Scientist: The target is an enoyl-CoA hydratase from Hyphomicrobiales, possibly just one domain of it: MTAKSWAYEDFTEGASIDLGAKQVSAAEIIGFATEFDPQPMHLDEAAGKASILGGLAASGWHTCAIFMRMLCDAFLLDSTAQGAPGIDQVKWKKPVLAGDTLAGSTSVLARRLSKSRPQLGLVTLRSELFNQRGESVFELENTVMFLTRETGA

The starting design is a 65-residue minibinder: MSREEYEERRRDLKRRIERLYFLLKTLYRQSGGNPSPEEARRMEFVVEFIKEVKRELAELEAAAQ

Folding the sequences together gives this model.
């Protein structure tokens, strides 16, 4: 096994992981929406301002992608992660607007080893992003699989 | 406002203050402890917004007296 900073044993129930901070540009909002979610409020500042979102807003799916990259940068790429079977809940709580800074954390809610695969751990995570005004914009809960540090011991 | 509305607003403001301190620490860490002028300006903006939210919280609590 490669020397990863994050194997199953490194996730402590109740602990919190800093996801860093990222500024979201108008250009990236438009770029994502052009390819994946070309609704007017995600493509055009005037349309966004006229909408209930109040400005040029990121697609909710773009916010998921930003979140995923922040996880990758914070811990996931330096982990024994083996994927996740799904997402238990996702909430888009407030619009993410062009120019916003997103920051957040991931908390370890629970963990356990698989009975049938004792080298595989299941870690239930709850993640939150908030903006530069301190407002929660995004929540996600899922269970991610991680190999134990000493697989086959 | 109702007791429930007051408590929800109070909790919201407190959480926002906590998040803003968290953001401030994150920005400082990402700067490597040596913020550029632009990074310092962003951190100053966060500090000023913390003061604003704290004032809003104090006003809320005072109005409930």

Where does it sit?

Colleague: Against the target's strands around D18 to Q23, T101 to S105 and E128 to N131, and the loop from Q132 to S136. The binder's first helix supplies most contacts, with a little help from its second. All structures and binding effects here are computed predictions rather than measurements.

Scientist: What does R16S+R29K do to the binder? R16 hydrogen-bonds to the backbone of the target's R133 and rests against G134, while R29 forms a salt bridge with the target's D18.

Colleague: The predicted effect is negative, so the starting design remains the running best. No reliable placement emerges for the variant. Serine probably cannot reach the loop, and lysine keeps the charge but lacks arginine's hydrogen-bonding geometry. Either could be responsible.

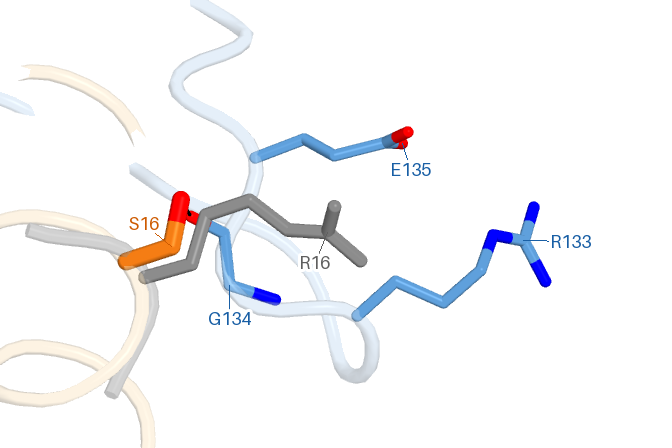
R16S beside target R133, G134 and E135, with the old side chain gray, the new one orange and target residues blue. Each close-up shows one of several predicted models, with close polar atoms joined by dashes; a bond that most other predictions lack is treated as absent in the text.

Scientist: And R29D alone, at the salt bridge to the target's D18?

Colleague: It is predicted to impair binding and is dropped. The binding position becomes uncertain, plausibly because an attractive charge pair gives way to two acids that repel.

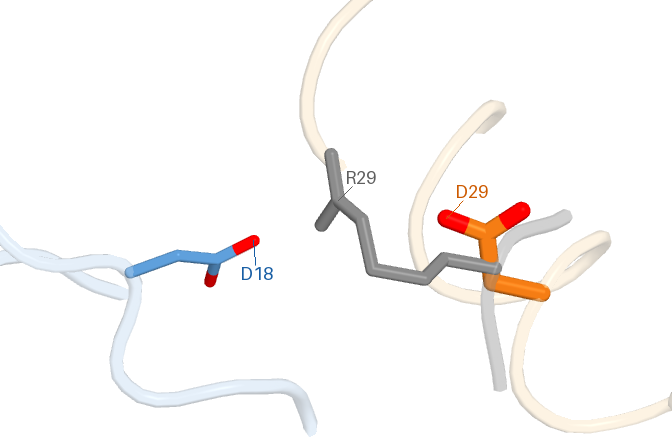
R29D with target D18.

Scientist: V53, in the second helix, has no consistent contact with the target. What about V53L?

Colleague: That is superior by the score and becomes the running best. Leucine only grazes the target's R133, but the binder's F45 now lies against the target's Q132. The larger side chain may adjust how the helices fit together.

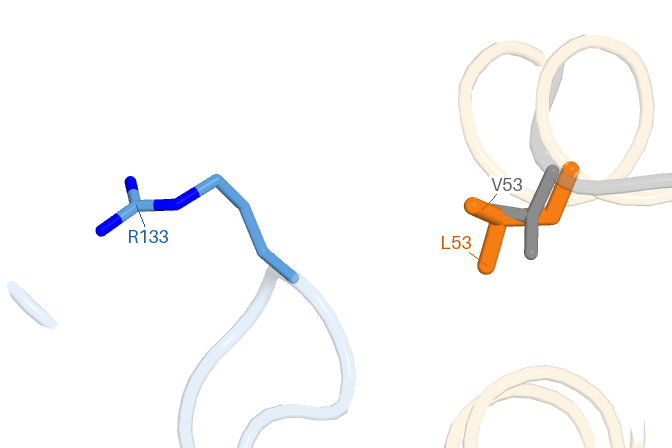
V53L with target R133.

Scientist: Next is R19Q+R29Y. R19 forms a salt bridge with the target's E128, touches F130, G134 and S136, and hydrogen-bonds to the G134 backbone. R29 pairs with the target's D18.

Colleague: The predicted effect is strongly negative, and we keep the V53L design. The variant has no dependable pose. Both replacements are neutral, so losing the two salt bridges is a likely cause, though their shares cannot be separated.

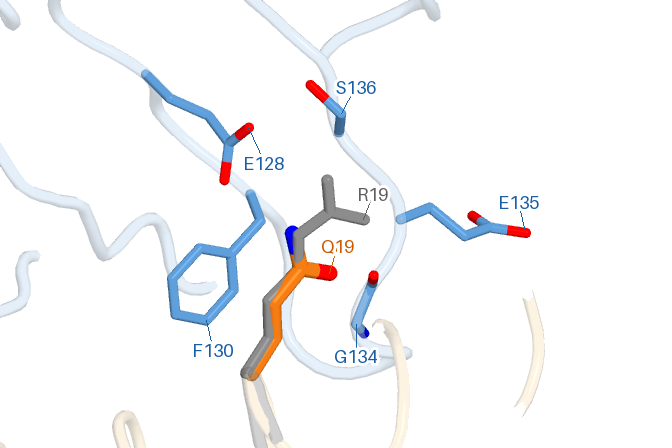
R19Q with target E128, F130 and G134 to S136, the variant laid onto the earlier design's pose.

Scientist: How about R19Y+F45E? That changes the arginine paired with the target's E128, and the phenylalanine against the target's Q132.

Colleague: Predicted binding is about the same, so neither is adopted. Y19 hydrogen-bonds to the target's E128 and lies against it, F130 and G134, while E45 makes no lasting contact. Tyrosine's ring and hydroxyl may replace much of what arginine offers, although the two substitutions could also offset each other.

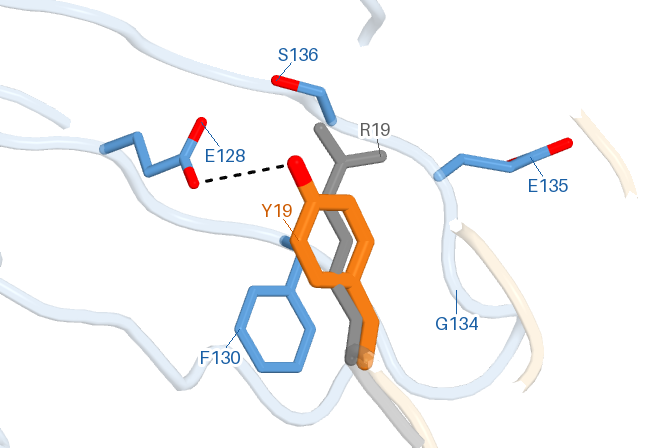
R19Y with target E128, F130 and G134 to S136.

Scientist: Take R16H+R42N. R16 holds the target's loop at R133 and G134, and R42 just brushes the target's Q23 and T101.

Colleague: This design is far inferior by the score and is set aside. It cannot be placed with confidence. Histidine is shorter than arginine and mostly uncharged, so I suspect the loop hydrogen bond is lost, but R42N may contribute.

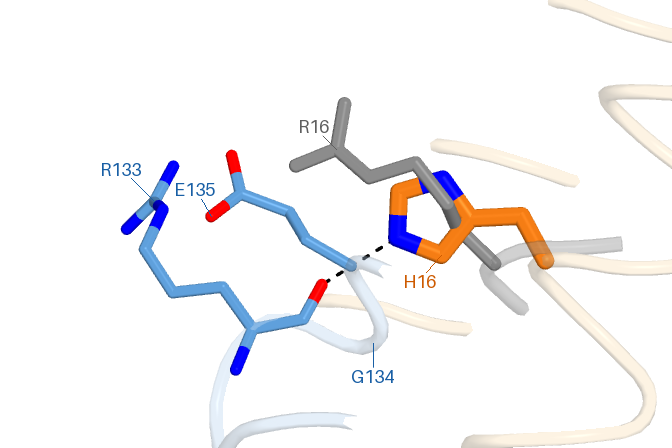
R16H with target R133, G134 and E135.

Scientist: What of A40E+F45E? A40 has no regular target contact, and F45 touches the target's Q132.

Colleague: The pair is predicted to improve binding and joins V53L in the running best. Neither glutamate engages the target steadily. Instead, the binder's R42 settles against the target's Q23, and its F49 against Q132. The second helix may seat itself differently, but neither substitution can take the credit alone.

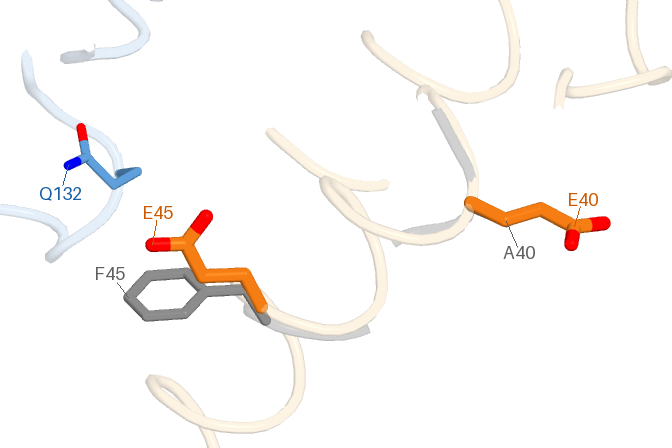
F45E and A40E with target Q132.

Scientist: R11 and K14 are in the first helix, without steady target contacts. What happens with R11E+K14I?

Colleague: The predicted effect is neutral, and the running best stands. The new residues also stay clear of the target, which may be why removing two positive charges matters so little.

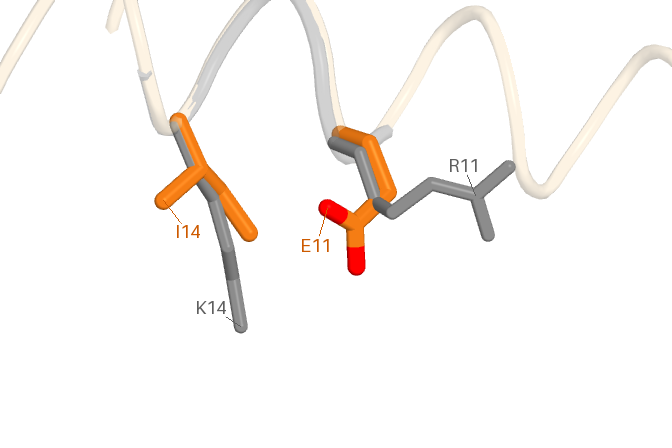
R11E and K14I, with no target residue near enough to draw.

Scientist: And R55E, in the second helix? That arginine has no stable contact with the target either.

Colleague: It is level by the score and is not kept. Glutamate makes no contact of its own, so the charge reversal is presumably too remote to matter.

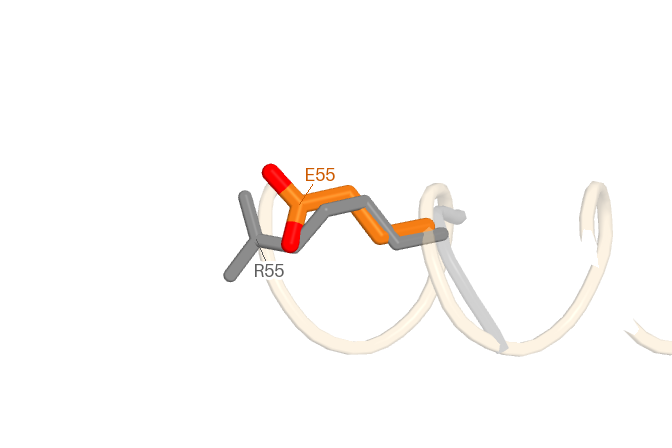
R55E, with no target residue near enough to draw.

Scientist: L20 lies against the target's Q132, R133 and G134. What does L20S do?

Colleague: It is predicted to impair binding severely, so leucine stays. Serine only skims those three residues, and the binder's L23 loses contact with the target's F130. Leucine's nonpolar bulk probably fills the space against the loop and supports the neighboring packing, which a small polar residue cannot do.

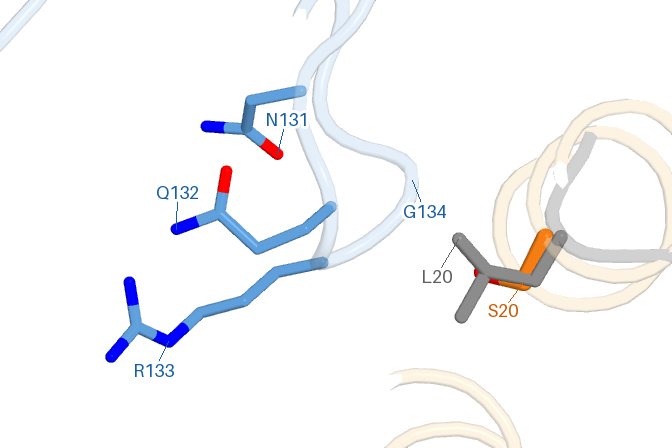
L20S with target N131, Q132, R133 and G134.

Scientist: Consider E44D+F49T. E44 makes no persistent target contact, while F49 rests against the target's Q132 and R133.

Colleague: Here the predicted effect is positive, and both enter the running best. D44 stays off the target, and T49 touches those two residues only lightly. The contacts do not explain the gain, although the ring at 49 seems dispensable in this combination.

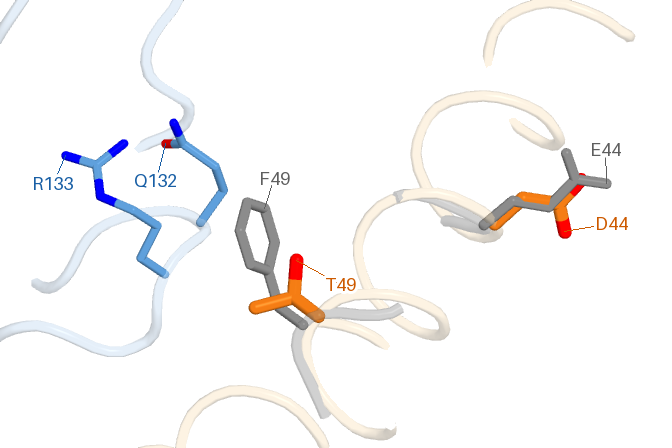
F49T and E44D with target Q132 and R133.

Scientist: What about R16V alone? The arginine now touches the target's G134 and E135, besides bonding to the R133 backbone.

Colleague: The design is markedly inferior by the score and is discarded. No trustworthy pose is found. Valine is short, has no side-chain hydrogen-bond donor and suits a helix less well. As a single substitution, it gives direct evidence that the predictions depend on this position.

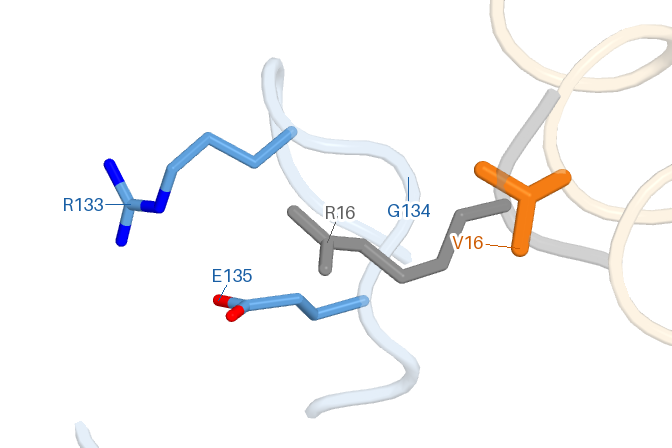
R16V with target R133, G134 and E135.

Scientist: Then R16L+R29Y, changing the arginines that meet the target's R133 to E135 and its D18?

Colleague: A large negative effect is predicted, leaving the running best unchanged. The placement is again unresolved. Leucine suits a helix but cannot supply the loop hydrogen bond, and tyrosine cannot form a salt bridge. Both losses may count.

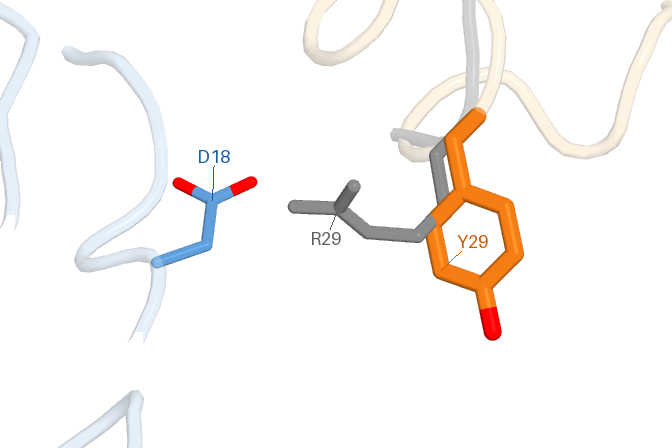
R29Y with target D18, the variant laid onto the earlier design's pose.

Scientist: How does R16K+L23V fare? R16 bonds to the target's R133 backbone and touches G134 and E135. L23 sits against the target's F130 and Q132.

Colleague: It is predicted to impair binding greatly and is not carried forward. K16 retains only the target's G134, and V23 only F130. The binder's F22 gains a contact with the target's A103, but its T26 loses the hydrogen bond to the target's D18. Positive charge alone seems not to reproduce arginine's hold, and the shorter valine may loosen the fit too.

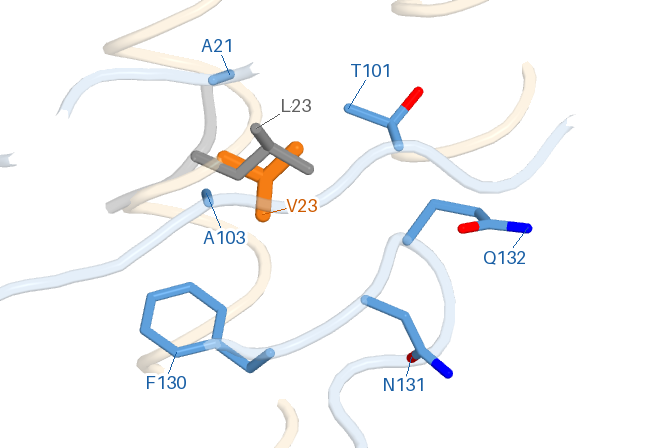
L23V with target A21, T101, A103, F130, N131 and Q132.

Scientist: Q30 lies against the target's G20 and A21 and hydrogen-bonds to the A21 backbone. What about Q30M?

Colleague: Predicted binding hardly changes, so glutamine is retained. Methionine covers the same two residues without the hydrogen bond, and the binder's T26 slips off the target's A21. A similarly long side chain may be enough here.

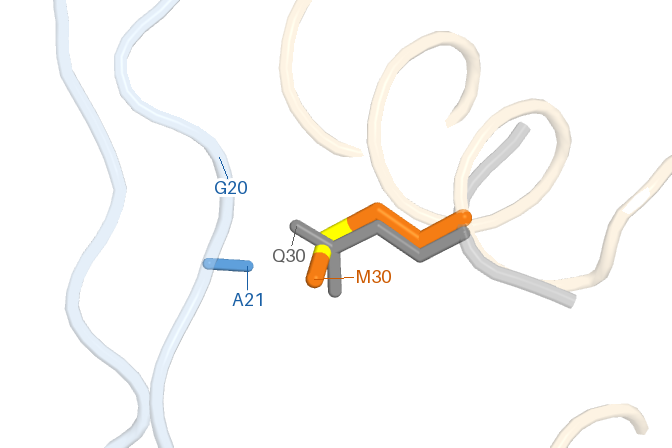
Q30M with target G20 and A21.

Scientist: And R19Q+L53H? R19 has its salt bridge to the target's E128 and its contacts with F130, G134 and S136. L53 grazes the target's R133.

Colleague: By the score it is far inferior, and it is dropped. The binder adopts a different pose, where neither new residue keeps a target contact. Glutamine may lack the reach and broad surface that arginine and tyrosine share, but histidine could also disturb packing between the helices.

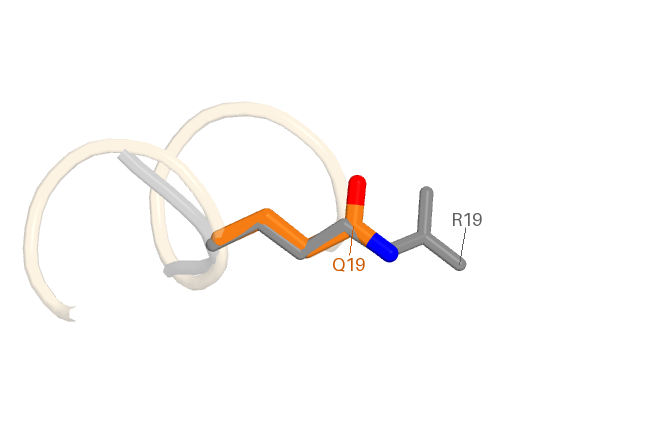
R19Q, with the old binder laid onto the new pose and no target residue near enough to draw.

Scientist: Which design comes out best overall?

Colleague: The one carrying A40E+E44D+F45E+F49T+V53L: MSREEYEERRRDLKRRIERLYFLLKTLYRQSGGNPSPEEERRMDEVVETIKELKRELAELEAAAQ

It is far superior to the start by the score, with a confidently predicted interface. All five substitutions lie in the second helix, where R42 now hydrogen-bonds to the target's Q23.

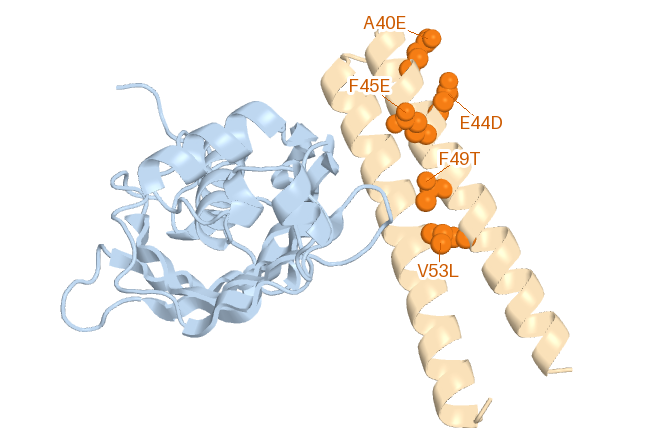
The final complex, with the target pale blue, the binder pale orange and side chains differing from the start as orange spheres.

Scientist: So what does this target want from a binder?

Colleague: The predictions favor a helix with arginine at 16 to hold the target's loop backbone, and arginine at 29 facing the target's D18. Binder position 19 appears to need a long side chain that reaches the target's E128 and covers F130: arginine, or possibly tyrosine. Leucine at 20 supplies bulk against the loop, and 30 accepts glutamine or methionine.

The binder's F22 and L23 cover the target's F130, while its T26 bonds to the target's D18, though none is varied alone. On the second helix, the predictions favor leucine at 53 and need no aromatic rings at 45 or 49.

They argue against shrinking 20 to serine, putting an acid at 29 or replacing arginine at 16. Glutamine at 19 also looks risky, and changing charges away from the site, at 11, 14 or 55, brings no predicted gain.